# A nanobody against a bacterial EF-hand protein

A loop phenylalanine, next to a helix bearing several other hydrophobic side chains, marked the site addressed on this bacterial EF-hand domain-containing protein. All structures and effects described here were computed by predicting each complex and scoring its interface, and none was measured.

Target sequence: MGAKENILRDIHTLITTKFATTEEAFLNFDKDKDGALNKDEIKDLLKEAGVNGFIRGMVAGEMLKGYDKSGDDTINKQEFNIAISELKRDY

Starting nanobody: QVQLQESGGGLVQPGGSLRLSCAASGSIASENARGWYRQTPGNQRELVATIDSDGTTEYADSLKGRFTISRENAENTVYLQMNSLKPEDTAIYYCKYSQLTPNWEPLDYWGQGTQVTVSS

Backbone model:
Amino acid sequence: MGAKENILRDIHTLITTKFATTEEAFLNFDKDKDGALNKDEIKDLLKEAGVNGFIRGMVAGEMLKGYDKSGDDTINKQEFNIAISELKRDY
Amino acid sequence: QVQLQESGGGLVQPGGSLRLSCAASGSIASENARGWYRQTPGNQRELVATIDSDGTTEYADSLKGRFTISRENAENTVYLQMNSLKPEDTAIYYCKYSQLTPNWEPLDYWGQGTQVTVSS
Repeated sequence: MGAKENILRDIHTLITTKFATTEEAFLNFDKDKDGALNKDEIKDLLKEAGVNGFIRGMVAGEMLKGYDKSGDDTINKQEFNIAISELKRDY
Repeated sequence: QVQLQESGGGLVQPGGSLRLSCAASGSIASENARGWYRQTPGNQRELVATIDSDGTTEYADSLKGRFTISRENAENTVYLQMNSLKPEDTAIYYCKYSQLTPNWEPLDYWGQGTQVTVSS
């Protein structure tokens, strides 16, 4: 199992064990309540998921590349929901 | 593959300044972290400073305030401004680039090193 799969599993575990719903998790990390997670807020999520501080910024950037369909350098609520549902595999 | 070219080292008097540069070429990922390390004979390389992909910096505690790391993404370059140099700063200085594989595993690249000598 590669590092990406481990990190994505840890994110899924965080979302499903610490929060009652995906929406609750999103609102927890959307600190300015603008309906989108910026790179810094994604880094906070990664920190809560246990991602190493040295790679955290690079991982956040890769997550934006993969999930930011609108191209505005944020992950909105719809993109977040899609990303979490895609993480539902044998984790 | 990433190739690193360091420059800017040399001989300087105590209290002087030097600016090190490290330019990267090759397959450079858009998200990368950069750093400077130094090594004296008989010792392991030690961290000097790092700058992550969004510009957040960290410094070795003993060097805080004298050294400044910065990066230029368009030129794939990282800099180390060294001020108030002391003889104990004499070392070979190495730049490091780190990026992620498609599986998010770290890949580290090192330069050949550039000599900095601070002597009275």

Numbering runs sequentially along each chain and follows no antibody scheme.

In the starting model, the binder's CDR1 lay against target Phe54, Met58 and Gly61 and formed a salt bridge with Lys39. Its CDR2 offered Asp52 and Asp54 to target Lys43. Its CDR3 stretched from target Phe54 past Val59 to the N-terminal helix.

## CDR1 and the middle of CDR3

The first variant was Ser30Arg + Thr101Ser + Pro102Arg. Ser30 had grazed target Lys65, Pro102 had grazed target Lys4, and Thr101 had no lasting contact. Predicted binding was essentially unchanged, and the starting design was retained. Arg102 still only brushed Lys4 and the other new residues found no steady partner, suggesting that these side chains contributed little.

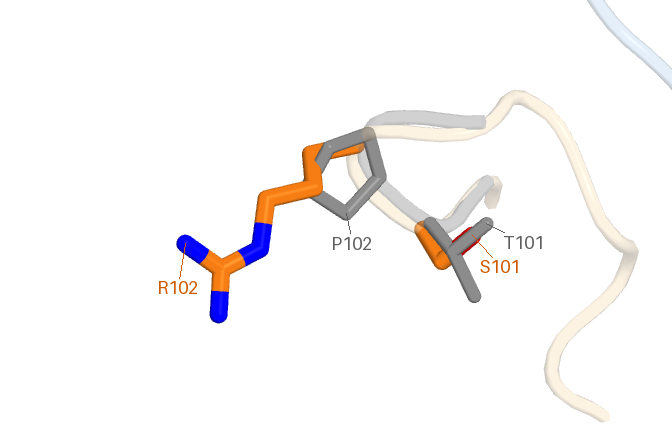
Pro102Arg and Thr101Ser, with old side chains in gray and new ones in orange; target residues, blue in other close-ups, are too distant to appear. Each close-up shows one of several predicted models, with close polar atoms joined by dashes; the text counts only contacts that most of the models share.

Ala33Val + Pro102Glu changed an alanine resting on target Phe54 and Met58, along with the proline near target Lys4. This variant came out ahead in the prediction and became the best design so far. Val33 kept both hydrophobic partners, while Glu102 hardly reached Lys4. Valine's extra methyl groups may have filled the space more snugly, although the two replacements were not tested separately.

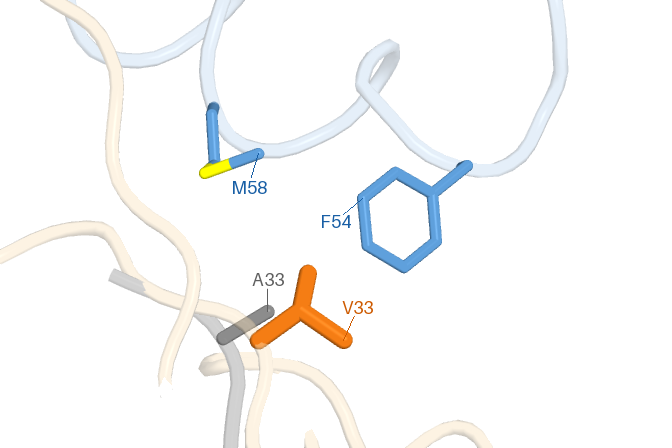
Ala33Val beside target Phe54 and Met58.

Glu31Asp shortened a side chain that formed a salt bridge with target Lys39 and lay against Met58 and Gly61. It scored below the best design so far and was dropped. Asp31 lost those contacts and sat near the like charge of target Glu62. In this setting, trading attraction for repulsion probably outweighed the new contacts that binder Thr50 and Lys96 made with target Phe54.

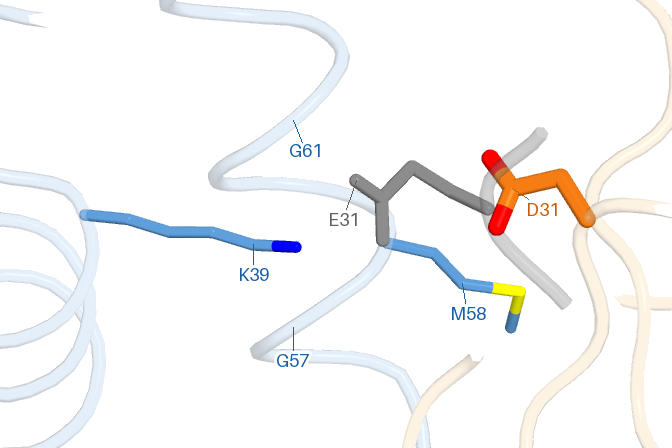
Glu31Asp with target Lys39, Gly57, Met58 and Gly61.

Ser30Arg was next tried alone, replacing a serine that now hydrogen-bonded to target Lys65. The variant scored level with the best design so far and was not kept. Arg30 had no stable partner, so the lost hydrogen bond was apparently worth little.

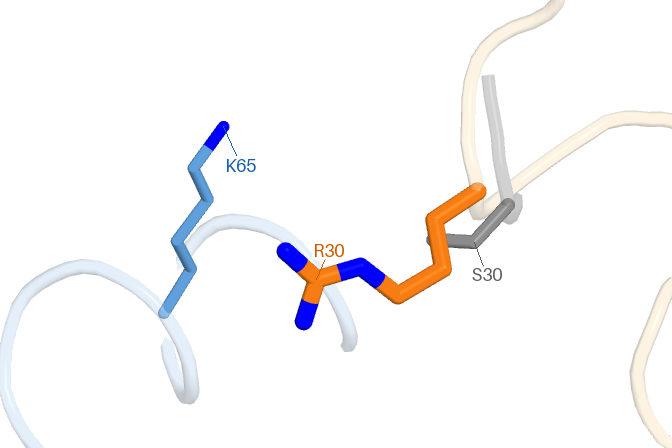
Ser30Arg near target Lys65.

Thr101Asp put a negative charge at a binder position with no persistent target contact. Predicted binding stayed about the same, and threonine remained. The aspartate did not engage the target either, as expected for a position outside the contact surface.

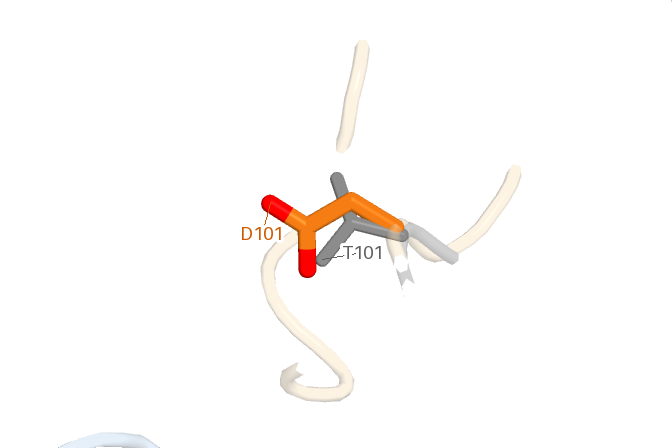
Thr101Asp, with no target residue near enough to be drawn.

## The loops facing the target's helices

Leu100Phe replaced a binder leucine nestled against target Ile55, Met58 and Val59. It was predicted to impair binding and was set aside. The ring kept those partners and added target Glu62, but the nanobody shifted. Binder Thr50 and Lys96 met target Phe54, and binder Glu58 paired with target Arg56, while binder Glu31 lost its salt bridge and its packing. Accommodating the larger ring seems to have cost CDR1 part of its hold.

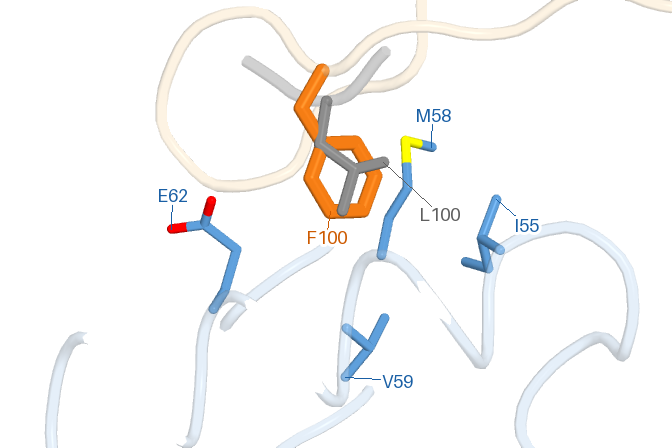
Leu100Phe among target Ile55, Met58, Val59 and Glu62.

In Asn32Val + Trp104Phe + Glu105Gln, the original tryptophan spanned target Lys4, Ile7 and Leu8 on one helix and Val59, Glu62 and Met63 on another. Asn32 skimmed target Met58, and Glu105 rested on target Ala3. The variant came out far behind in the prediction and was discarded. No reliable binding arrangement emerged. A smaller ring might bridge the helices poorly, but the other replacements could also have contributed.

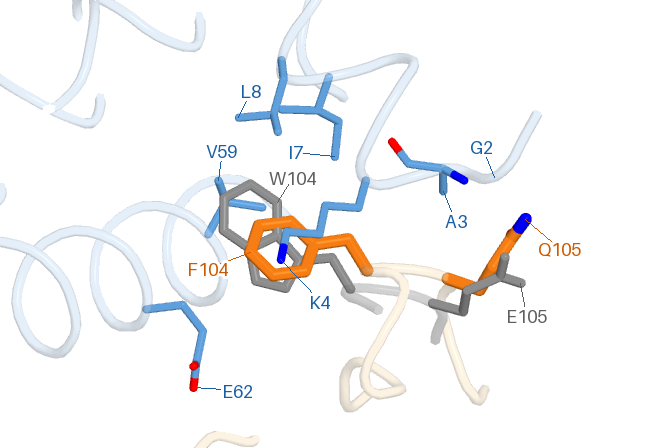
Trp104Phe and Glu105Gln with target residues including Ala3, Lys4, Ile7, Leu8 and Val59.

Ser30Arg + Val33Ala + Leu107Ile altered the serine bonded to target Lys65, the valine on target Phe54 and Met58, and a leucine with no regular partner. Predicted binding was reduced, so none was adopted. Arg30 just reached target Asp73, while Ala33 and Ile107 made no lasting contact. Lost packing at position 33 is a plausible cause, consistent with the earlier gain that included valine.

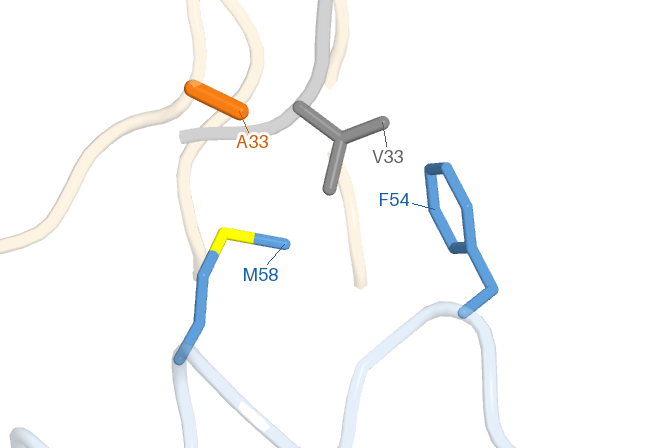
Val33Ala beside target Phe54 and Met58.

Leu100Arg introduced a charge where leucine touched target Ile55, Met58 and Val59. It was predicted to destabilize the complex severely, and leucine stayed. The nanobody could not be placed with confidence. Burying a guanidinium group among nonpolar side chains strips away its water without supplying polar partners, which probably explains the result.

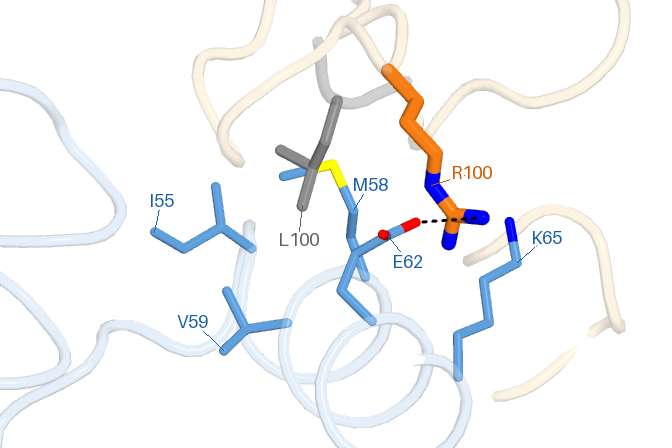
Leu100Arg with target Ile55, Met58, Val59, Glu62 and Lys65.

Ser98Phe + Trp104Tyr + Glu105Asn changed the serine against target Phe54, the tryptophan between the helices, and the glutamate on target Ala3. It scored far below the best design so far and was rejected. The modelled placement was too uncertain to assign contacts. Crowding at position 98 or the loss of the broad indole ring could each have been responsible, and a role for Asn105 was not excluded.

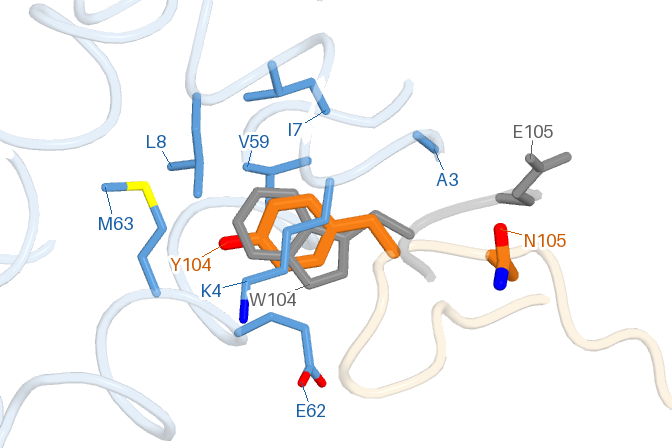
Trp104Tyr and Glu105Asn with target residues including Ala3, Lys4, Leu8, Val59 and Met63.

## Target Phe54, Met58 and the charged rim

Ser98Thr added a methyl group to the binder residue lying against target Phe54. The replacement was predicted to stabilize the complex and was carried forward. Thr98 had the same partner, so no new contact explained the gain. The methyl may have fitted the ring more closely while the hydroxyl was preserved.

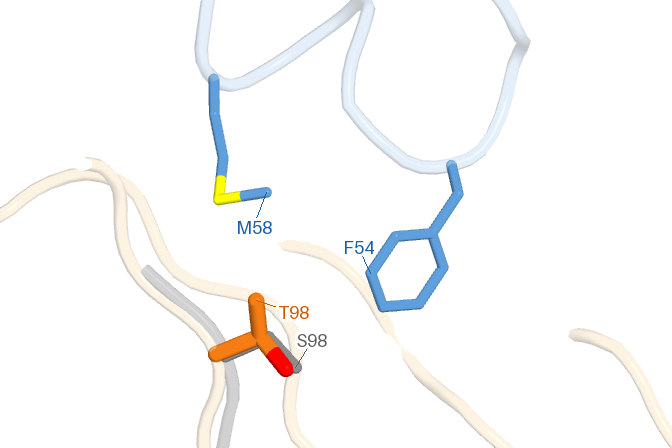
Ser98Thr next to target Phe54 and Met58.

Ser30Arg + Glu31Asp + Gln99Arg followed. Ser30 had bonded to target Lys65, Glu31 had engaged target Lys39, Met58 and Gly61, and Gln99 had lightly touched Met58. Predicted binding was improved, making this the best design so far. Arg30 formed a salt bridge with target Asp73, Asp31 held both Lys39 and Met58, and Arg99 remained marginal. Binder Thr98 also reached Met58, and binder Asp54 no longer sat near the like charge of target Asp40.

Alone in an earlier background, Ser30Arg had been neutral and Glu31Asp unfavorable. Their value therefore seems to have depended on neighboring residues, and no single replacement could be credited.

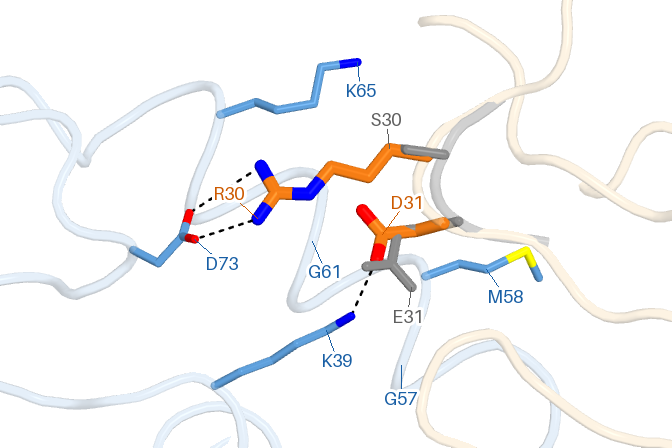
Glu31Asp and Ser30Arg with target residues including Lys39, Met58, Lys65 and Asp73.

Leu100Asn + Glu105Lys replaced the leucine on target Ile55, Met58 and Val59, and a glutamate that now both rested on target Ala3 and hydrogen-bonded to its backbone. Predicted binding was sharply reduced, and the pair was dropped. Asn100 retained only Met58, and Lys105 scarcely met Ala3. Both the thinner hydrophobic cover and the missing hydrogen bond may have mattered.

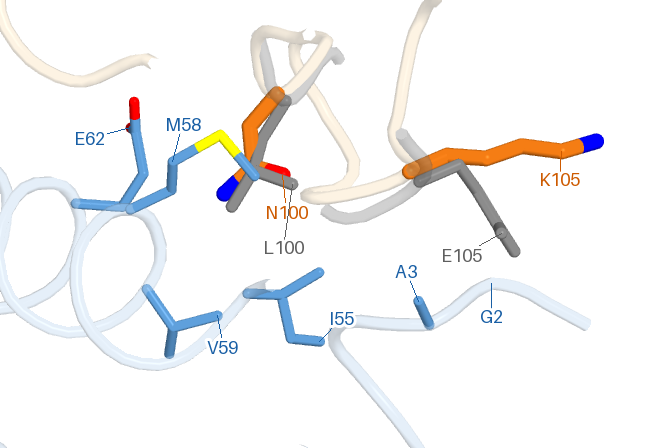
Leu100Asn and Glu105Lys with target residues including Ala3, Ile55, Met58 and Val59.

Asp54Arg + Thr98Tyr + Asn103Tyr involved two binder loops. Asp54 had formed salt bridges with target Lys39 and Lys43, Thr98 had sat on target Phe54 and Met58, and Asn103 had shared a backbone hydrogen bond with target Lys4. The variant fell far behind in the prediction and was not kept. It yielded no trustworthy model of the complex. Arginine facing two lysines would be expected to repel them, and tyrosine may have been too bulky at position 98.

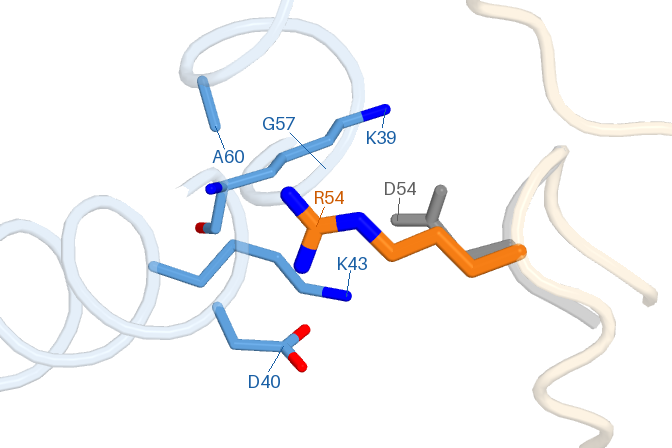
Asp54Arg, overlaid on the earlier design's pose, with target residues including Lys39, Asp40 and Lys43.

Asp31Tyr + Asn32Tyr + Asp54Asn removed both binder acids paired with target Lys39, one also touching Met58 and the other Lys43, and enlarged the asparagine at the edge of Met58. It was predicted to impair binding greatly and was discarded. Tyr32 settled against Met58, but Tyr31 had no steady partner and Asn54 only grazed Lys39. Binder Arg30 left target Asp73 and approached the positive Lys65, while binder Glu105 lost its packing against target Ala3. The added aromatic contact apparently could not make up for the lost salt bridges.

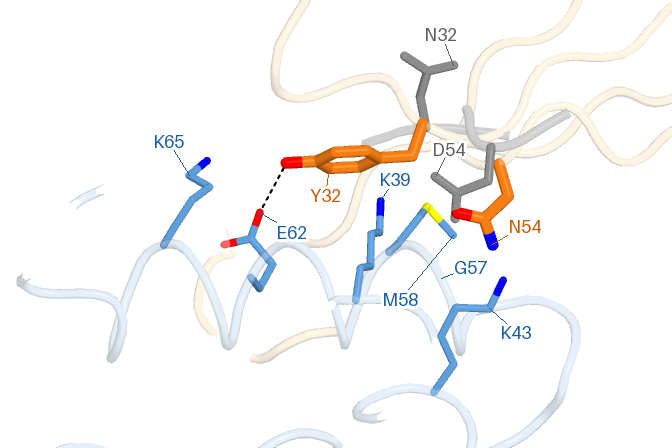
Asp54Asn and Asn32Tyr with target residues including Lys39, Lys43 and Met58.

## Binder position 98 and its surroundings

Asn32Leu + Thr98Ile + Arg99Asn exchanged the threonine on target Phe54 and Met58 and two residues that merely skimmed Met58. The variant scored far below the best design so far, which stood. Ile98 kept only Phe54, Leu32 stayed marginal, and Asn99 had no stable contact. Packing was also lost between binder Asp31, Asp54 and Leu100 and target Met58, Lys39 and Ile55, respectively. These scattered losses suggest that the loops were seated less well.

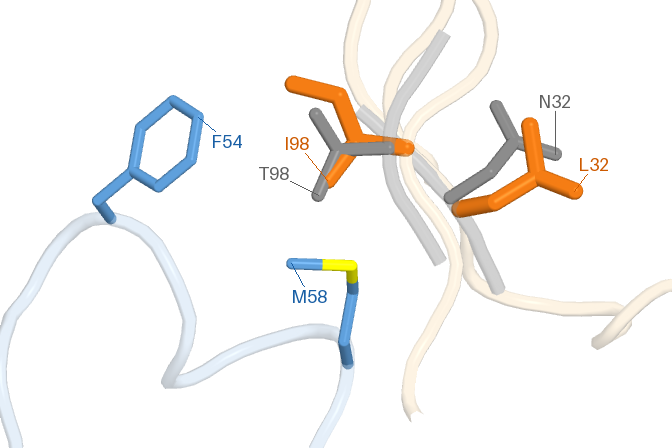
Thr98Ile and Asn32Leu near target Phe54 and Met58.

Arg30Thr + Thr98Asn replaced the arginine paired with target Asp73 and the threonine against target Phe54 and Met58. The pair was predicted to destabilize the complex strongly and was not adopted. No dependable placement was found. Threonine cannot form arginine's salt bridge, and an amide probably suited the nonpolar patch poorly, but their effects could not be separated.

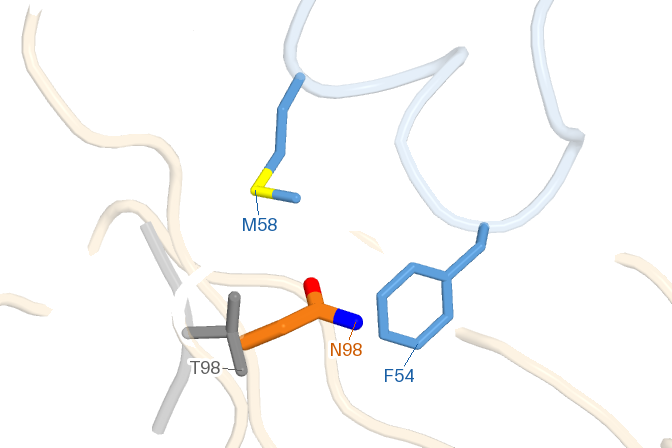
Thr98Asn beside target Phe54 and Met58.

Thr98Phe, on its own, put an aromatic ring where threonine met target Phe54 and Met58. It came out far behind in the prediction, and threonine was retained. Phe98 kept both partners and added target Ile55, yet binder Glu105 lost its packing against target Ala3. The contacts alone hardly explained so large a drop, though the ring may have strained the fit of CDR3.

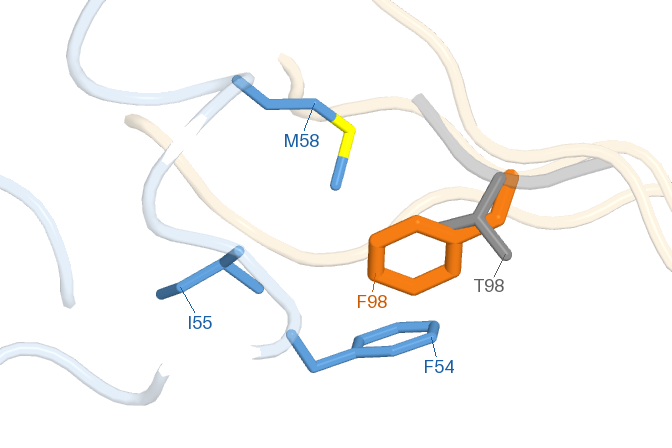
Thr98Phe with target Phe54, Ile55 and Met58.

## The interface as a whole

The best design overall carried Ser30Arg + Glu31Asp + Ala33Val + Ser98Thr + Gln99Arg + Pro102Glu. It scored far above the starting nanobody, and its interface was predicted with moderate confidence.

Final nanobody: QVQLQESGGGLVQPGGSLRLSCAASGSIARDNVRGWYRQTPGNQRELVATIDSDGTTEYADSLKGRFTISRENAENTVYLQMNSLKPEDTAIYYCKYTRLTENWEPLDYWGQGTQVTVSS

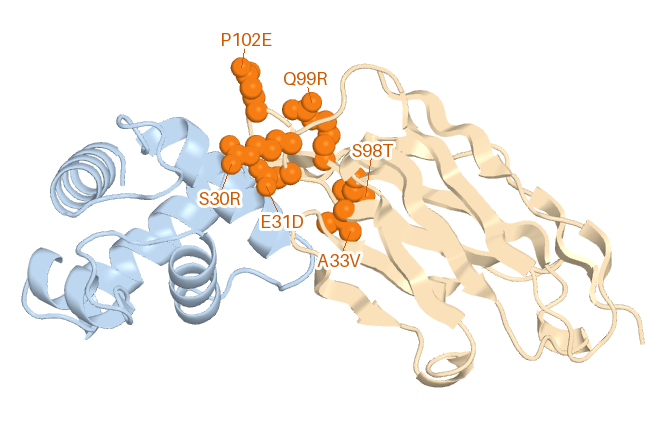
The final complex, with the target in pale blue, the binder in pale orange and side chains that differ from the start as orange spheres.

The predictions favored a closely fitted, largely hydrophobic center. Binder Val33 and Thr98 covered target Phe54 and Met58, Leu100 lay on target Ile55, Met58 and Val59, and Trp104 bridged two target helices. Single replacements supported a small threonine at 98 and an aliphatic leucine at 100, whereas the evidence for Val33 and Trp104 came from combined changes.

Around that center, the favored design matched the target's charges, with acids at binder positions 31 and 54 facing target Lys39 and Lys43, and Arg30 facing target Asp73. Binder Asn103 and Glu105 hydrogen-bonded to the backbone of the target's N-terminal helix, while position 101 tolerated both replacements tried.

The predictions disfavored bulk at 98 and an aromatic or charged residue at 100. They also went against combinations that made 100 polar, shrank the ring at 104 or removed the acids facing the lysines.